The target was 2-amino-4-hydroxy-6-hydroxymethyldihydropteridine diphosphokinase from Chloroflexota.

Target sequence: MNHTVYLSLGSNLGHRAANLKQAVSMLPPQMRVTAKSRVYETPPWGYTEQEHFLNQVVKAATYLEPEPLLKHLKRLEVALGRKASFRYGPRLIDIDILFYDDLVFESPALTIPHPHVHERGFVLMPMMDIAPDFLHPLQKKSIRELVSMCSTAGIVPYAENPKSQGV

Starting binder sequence: MKKTPKEMEKIYLEKFDKALEKFKKTQDEKAYKRATDIHSEVLEYVLETDNFEGFPKFFKKSEELEKEQEKFYERKAQ

Co-folded model of the target and the binder:
């Protein structure tokens, strides 16, 4: 049984882009990645503060049910930290489930669709790269519509030519 | 009786090898799912026992499953 999932990956510590790449490489075999967005960055808040998040969204196929999937993704977050030699150290990656098919599900541990996806530019902009016409099962709006209703100020492609910000 | 990490790796590697070879031959979903389930069991084991360095041969071998999956879906897309 194949389920379609969208995952948000975020990193603001260490080698952020390498952390995203490593996390994506660890998704198989439980998940088959079928699309990846560009990597996006938020601007610094206060210029001298901590590093920005880098964010990326992936589309994947999986056999895992929602709760086993969450458990597996939490294991991957831990595994990534240990492979980067941070035993019991800070988490280098955040992996969130954005959508699982058209499922609407809510429990204390897991909410699908992700409760804030429709209002977060750093999720919606990567989603536009890979699924602009995906229908949000609660908002009943496409990603394209949701992004038009959301502030995206300051969110830019990370590895792209600076000119792409102006488009 | 408690098995060592090397003994556990050998057991999982043998199971995984069988499932992988069956997937290579048959290209069926059941064989793929079996190989994936074994991989999940190993990941759970190494995290629970805090022993990532104990299964190097297994994780190296598991890269073959990723390659075979890609070949399978590339062929279906044609």
């Amino acid at each position: 049984m194949n389920h379609t999932v969208y995952l948000s990956l975020g990193s603001n510590l260490g080698h952020r882009a390498a952390n995203l790449k490593q996390a994506v490489s660890m998704l198989p075999p439980q998940m088959r990645v079928t699309a990846k967005s560009r990597v996006y960055e938020t601007p610094p808040w206060g210029y001298t503060e901590q590093e920005h998040f880098l964010n990326q969204v992936v589309k994947a196929a999986t056999y895992l049910e929602p709760e086993p999937l969450l458990k597996h993704l939490k294991r991957l977050e831990v595994a990534l930290g240990r492979k980067a030699s941070f035993r019991y150290g800070p988490r280098l990656i955040d992996i969130d489930i954005l959508f699982y098919d058209d499922l609407v599900f809510e429990s204390p541990a897991l909410t699908i669709p992700h409760p804030h996806v429709h209002e977060r530019g750093f999720v919606l902009m990567p989603m536009m790269d890979i699924a602009p016409d995906f229908l949000h099962p609660l908002q009943k709006k496409s990603i394209r519509e949701l992004v038009s209703m959301c502030s995206t100020a300051g969110i830019v492609p990370y590895a792209e030519n600076p000119k792409s910000q102006g488009v | 009786m408690k098995k060592t990490p090397k003994e556990m790796e050998k057991i999982y590697l043998e199971k995984f090898d069988k499932a992988l070879e069956k997937f290579k031959k048959t290209q069926d979903e059941k064989a793929y799912k079996r190989a994936t389930d074994i991989h999940s069991e190993v990941l759970e084991y190494v995290l629970e026992t805090d022993n990532f360095e104990g299964f190097p041969k297994f994780f190296k071998k598991s890269e073959e499953l990723e390659k075979e999956q890609e070949k399978f879906y590339e062929r279906k897309a044609q």

All structures and binding effects here were computed rather than measured, and may be mistaken.

The first variant carried Gln69→Met, and its predicted affinity improved. In the binder's third helix, both side chains lay against Arg32 on a target strand, and binder Glu70 now touched that arginine too. Methionine probably suited the nonpolar stem of Arg32 better than an amide did. Met69 entered the parent sequence.

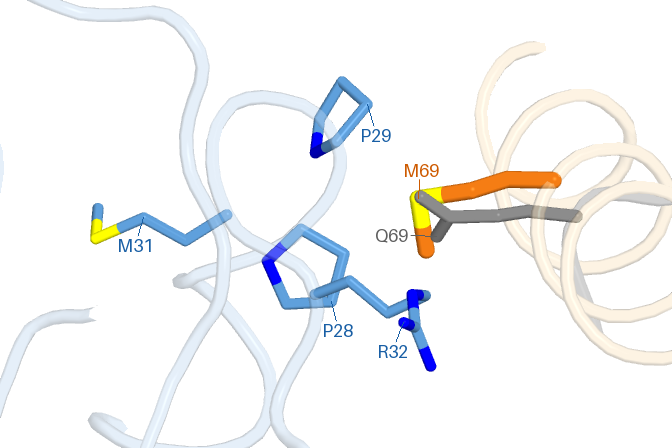
Gln69→Met beside target Pro28, Pro29, Met31 and Arg32, with the old side chain gray, the new one orange and target residues blue. Throughout, dashed lines are the polar contacts of just the one model drawn; the text goes by what most predictions agree on, which may be fewer bonds.

The modelled affinity of the Phe52→Lys, Glu66→Phe variant came out far behind the parent sequence. Binder loop residue Phe52 had rested on target Ala79 and Lys83, and binder Glu66 on target Pro28. No reliable complex emerged. A lysine near Lys83 may have been repelled, but either mutation could have been responsible.

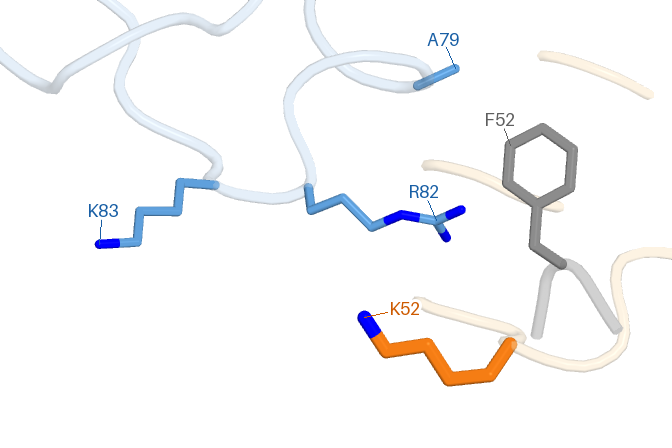
Phe52→Lys near target Ala79, Arg82 and Lys83.

In silico, the affinity of the Tyr73→Lys variant declined sharply, leaving its placement uncertain. The tyrosine, in the binder's third helix, had leaned on target Arg32. An aromatic face can stack against arginine, whereas lysine offered no ring and a like charge, which plausibly explains the loss.

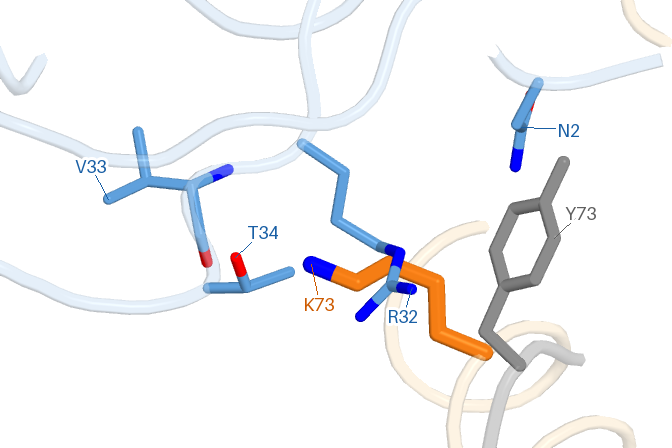
Tyr73→Lys, overlaid on the earlier design's pose, with target Asn2, Arg32, Val33 and Thr34.

Applied together, Leu43→Phe, Asp50→Glu and Tyr73→Gln were predicted to be highly detrimental, with no dependable binding mode. Binder Leu43 had only grazed His72, Arg75, Leu76 and Ala79 on a target helix, and binder Asp50 had formed a salt bridge with target Arg82. Both replacements were larger, and removing the ring at 73 was again a suspect.

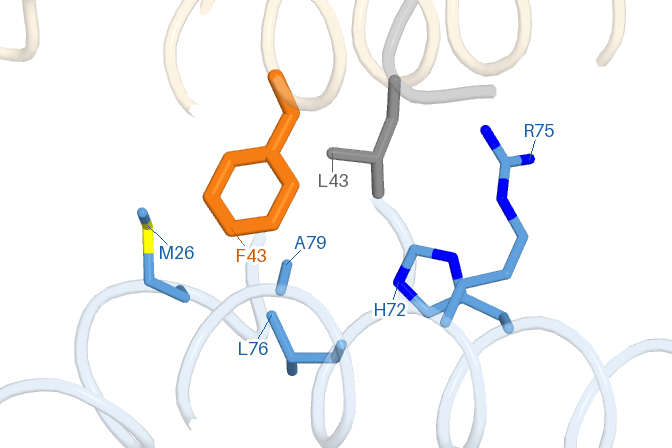
Leu43→Phe facing target Met26, His72, Arg75, Leu76 and Ala79.

Given Lys33→Glu and Glu70→Arg, the binder was expected to bind much worse, and the model could not place it convincingly. Lys33, in the binder's second helix, had contacted target Tyr63, while Glu70 had met target Arg32. Both charges were reversed, and setting one arginine against another was one possible cause.

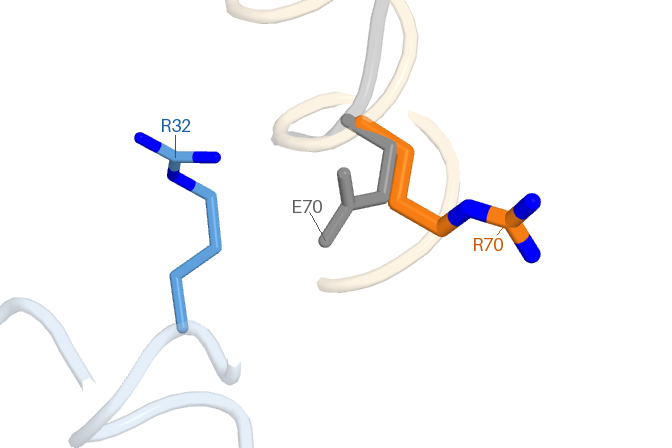
Glu70→Arg, overlaid on the earlier design's pose, with target Arg32.

In the Lys33→Arg, Phe52→Pro variant, predicted binding was enhanced. Arg33 kept the contact with target Tyr63, whose ring may favor a flat guanidinium group. Pro52 made no lasting target contact, and the backbone of binder Thr36 lost its hydrogen bond to target Gln30. The phenylalanine was thus dispensable here, though neither mutation could be credited alone. Both joined the parent sequence.

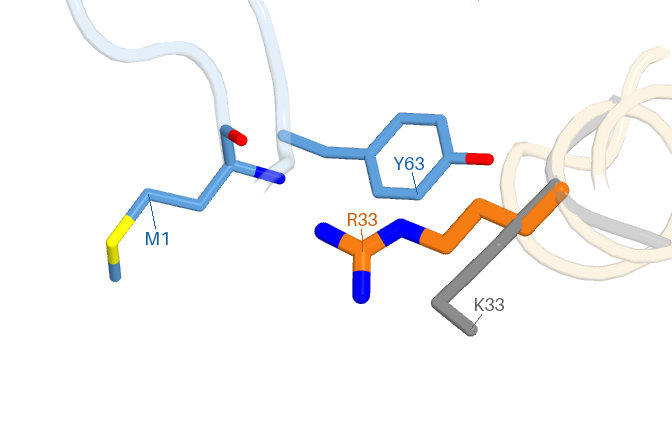
Lys33→Arg near target Met1 and Tyr63.

Next came Ser40→Phe with Glu70→Gln, and computed affinity worsened greatly, with no trustworthy pose. Ser40, in the binder's second helix, had hydrogen-bonded to target Gln30, and Glu70 by now formed a salt bridge with target Arg32. Phenylalanine had no hydroxyl and glutamine no charge, so either loss could have mattered.

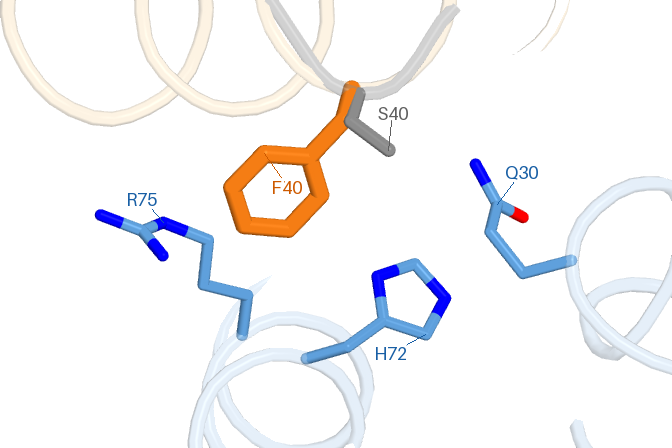
Ser40→Phe, overlaid on the earlier design's pose, with target Gln30, His72 and Arg75.

Set against the parent sequence, the His39→Tyr variant fell far behind in predicted affinity and had no settled position on the target. From the binder's second helix, histidine had both covered target Pro29 and hydrogen-bonded to target Gln30. The longer tyrosine probably could not do both in the same space.

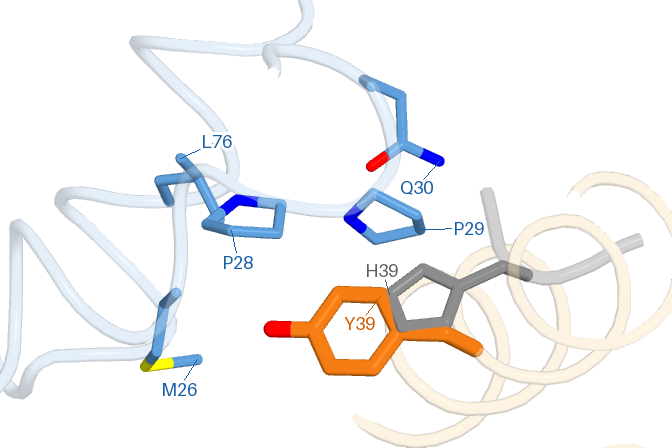
His39→Tyr among target Met26, Pro28, Pro29, Gln30 and Leu76.

The Glu70→Tyr variant's affinity dropped steeply in silico. Tyrosine still touched target Arg32 and added a hydrogen bond to the backbone of target Val33, while the binder's Thr36 backbone regained its bond to target Gln30. These gains apparently did not make up for the lost salt bridge, suggesting that the acid mattered in this parent sequence.

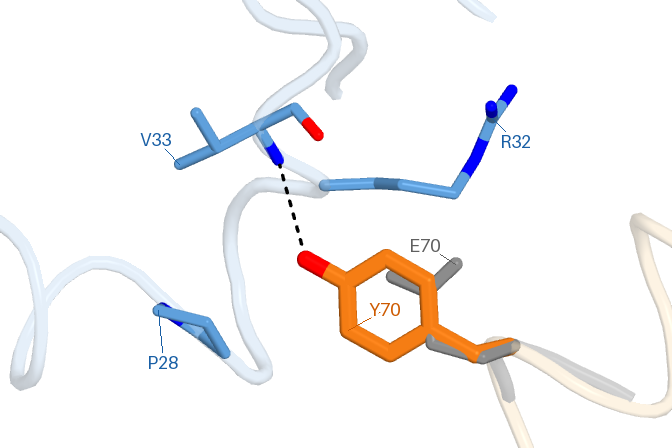
Glu70→Tyr beside target Pro28, Arg32 and Val33.

The combination of Glu44→Met, Leu65→Phe and Glu70→Arg was predicted to harm binding severely and gave no credible complex. It removed the salt bridges from binder Glu44 to target Arg75 and from binder Glu70 to target Arg32, and enlarged the side chain lying on target Pro29. The effects could not be separated, though the change at 70 matched earlier losses.

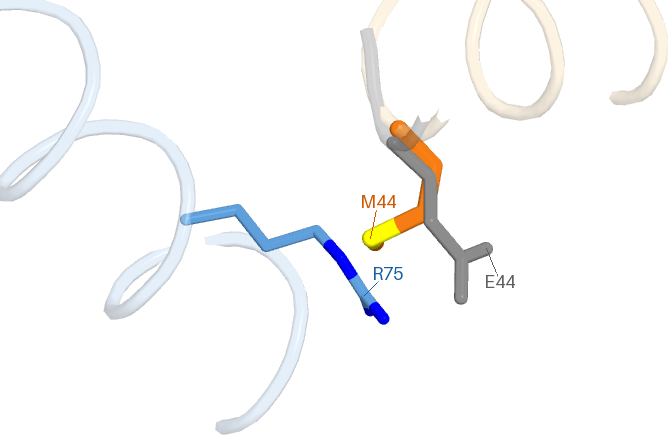
Glu44→Met, overlaid on the earlier design's pose, with target Arg75.

With Leu65→Ala, Glu66→Gln and Met69→Gln in its third helix, the binder was expected to bind far more weakly. The glutamines still touched target Pro28 and Arg32, respectively, but alanine no longer reached target Pro29. Binder Tyr32 left target Tyr63, and the Glu70 salt bridge broke. New contacts from binder Thr36 to target Gln30 and binder Leu43 to target Arg75 did not compensate. Reduced nonpolar coverage, including reversal of the first mutation, was a likely contributor.

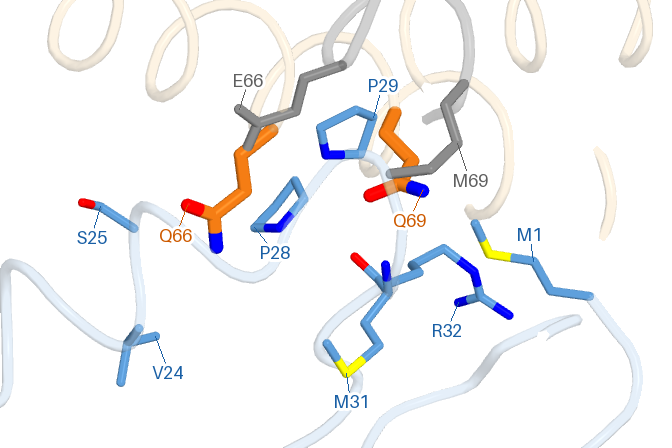
Met69→Gln and Glu66→Gln near target Met1, Val24, Ser25, Pro28, Pro29, Met31 and Arg32.

In the Leu47→Val variant, modelled binding was strengthened. Late in the binder's second helix, leucine had spanned target Arg75, Val78, Ala79 and Arg82, whereas valine touched only Val78 and Ala79. The backbone hydrogen bond to Arg82 shifted from binder residue 47 to Val46, and binder Leu43 settled against target Leu76. The shorter side chain may have let the helices fit together better. Val47 was kept.

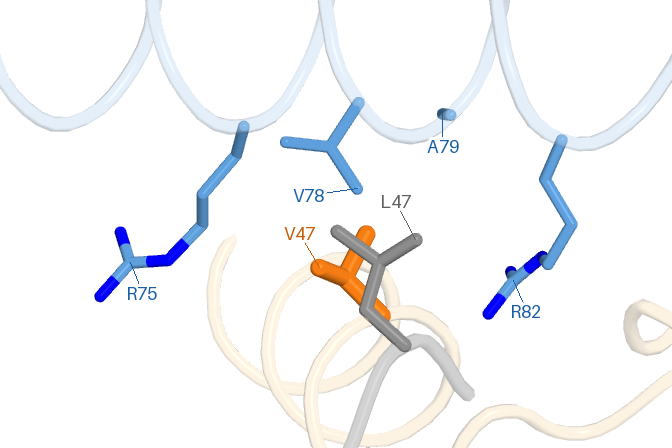
Leu47→Val against target Arg75, Val78, Ala79 and Arg82.

Arg33→Ile, Thr36→Trp and Tyr73→Ala were tested together, and predicted affinity worsened drastically, with no reliable pose. Binder Thr36 had nestled among target Pro29, Gln30 and Tyr63, where tryptophan was probably too bulky. The variant also gave up the arginine on target Tyr63 and the ring on target Arg32, so the cause remained ambiguous.

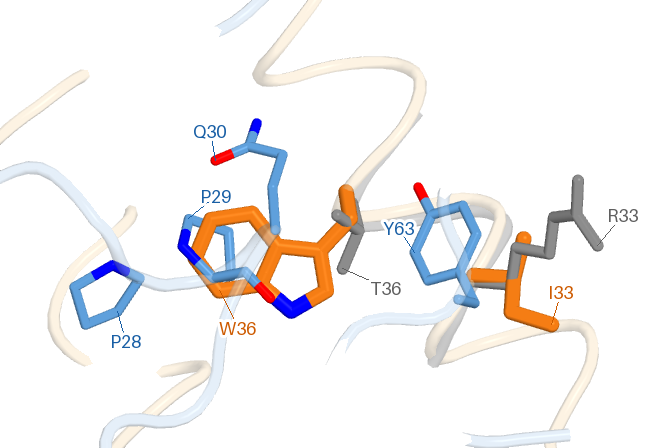
Thr36→Trp and Arg33→Ile, overlaid on the earlier design's pose, with target Pro28, Pro29, Gln30 and Tyr63.

The computed affinity of the Glu48→Gln, Leu65→Tyr variant came out far below that of the parent sequence, and its placement was unresolved. Binder Glu48 had made no persistent target contact, so suspicion fell mainly on replacing the leucine over target Pro29. Like phenylalanine, tyrosine may have crowded that spot.

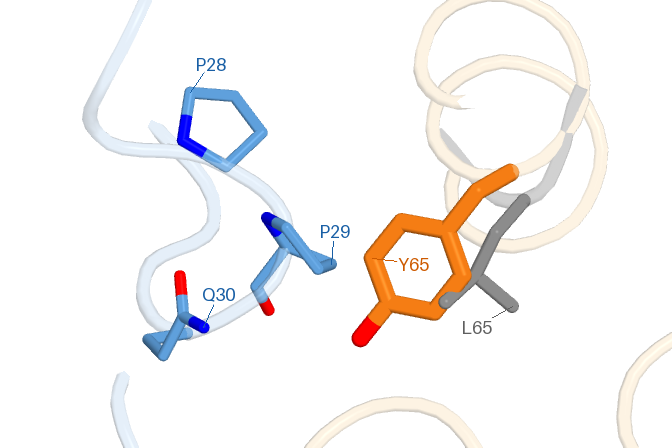
Leu65→Tyr, overlaid on the earlier design's pose, with target Pro28, Pro29 and Gln30.

In silico, the Thr36→Ala, Glu44→Ala, Tyr73→Trp variant improved on the parent sequence. Ala36 stayed against target Pro29 and Tyr63, and its backbone hydrogen-bonded to target Gln30. Ala44 still touched target Arg75, so that salt bridge was expendable here. Trp73 kept target Arg32 and also reached target Met1. A closer approach and a broader ring could both have helped, but neither was isolated. All three mutations were carried forward.

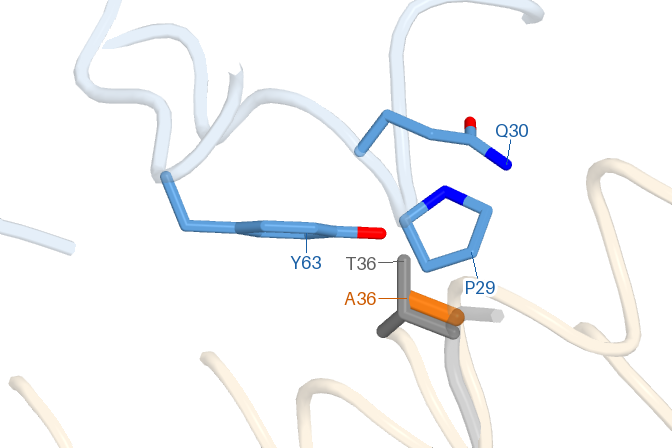
Thr36→Ala beside target Pro29, Gln30 and Tyr63.

Applied to this binder, Ser40→Thr was predicted to be about neutral. Threonine retained the hydrogen bond to target Gln30, although binder Val47 lost touch with target Ala79. The hydroxyl seemed to be what counted, with the extra methyl merely tolerated. The parent sequence kept serine.

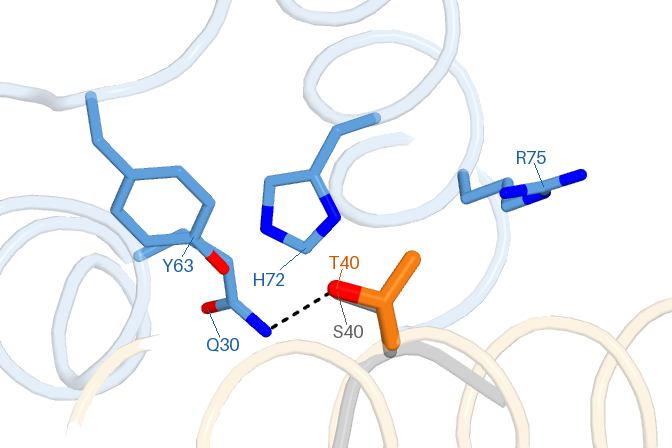
Ser40→Thr near target Gln30, Tyr63, His72 and Arg75.

Given Lys76→Leu, the binder was expected to bind much as before. Neither side chain, near the end of the binder's third helix, engaged the target consistently, which fitted the outcome. Binder Tyr32 regained contact with target Tyr63 without evident benefit, and the mutation was not adopted.

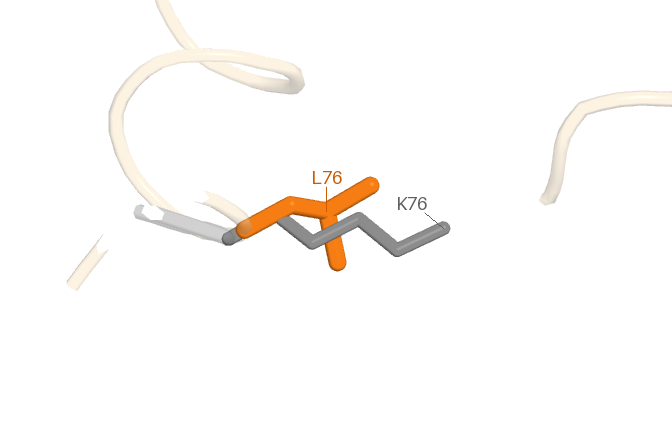
Lys76→Leu, with no target residue close enough to be drawn.

The best design combined Lys33→Arg, Thr36→Ala, Glu44→Ala, Leu47→Val, Phe52→Pro, Gln69→Met and Tyr73→Trp. It was predicted to bind far better than the starting binder, through a confidently modelled interface.

Final binder sequence: MKKTPKEMEKIYLEKFDKALEKFKKTQDEKAYRRAADIHSEVLAYVVETDNPEGFPKFFKKSEELEKEMEKFWERKAQ

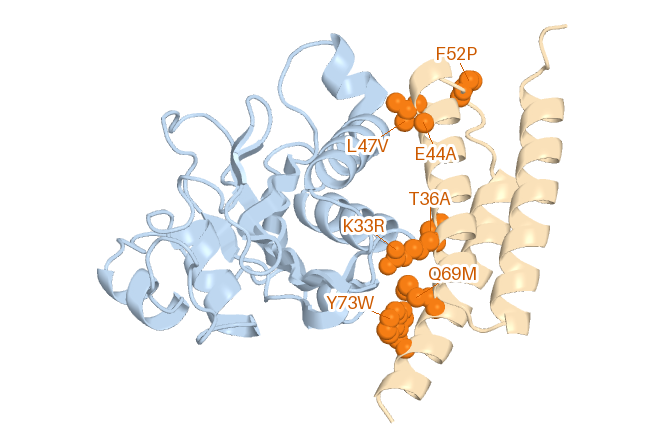
The final complex, with the target pale blue, the binder pale orange and side chains that differ from the start as orange spheres.

The predictions favored a close fit around the target's Pro28–Gln30 loop and Tyr63. On the binder, that meant a small residue at 36, histidine at 39, a small hydroxyl side chain at 40, leucine at 65 and arginine at 33. Binder Tyr32 and Glu29 added hydrogen bonds to the target backbone, Asp37 bonded to target Tyr63, and Glu66 lay on target Pro28. At target Arg32, the predictions favored methionine at binder position 69 and an aromatic ring at 73. Glutamate at 70 also appeared worth keeping, although it was not among the final contacts. Along the target's Arg75–Arg82 helix, the favored design used the modest nonpolar side chains Leu43, Ala44 and Val47, with Asp50 pairing with target Arg82.

The predictions disfavored tyrosine at binder positions 39 and 70, and lysine at 73. Aromatic rings at 36, 40, 43, 65 or 66, and arginine at 70, also looked worth avoiding, though each was seen only alongside other mutations.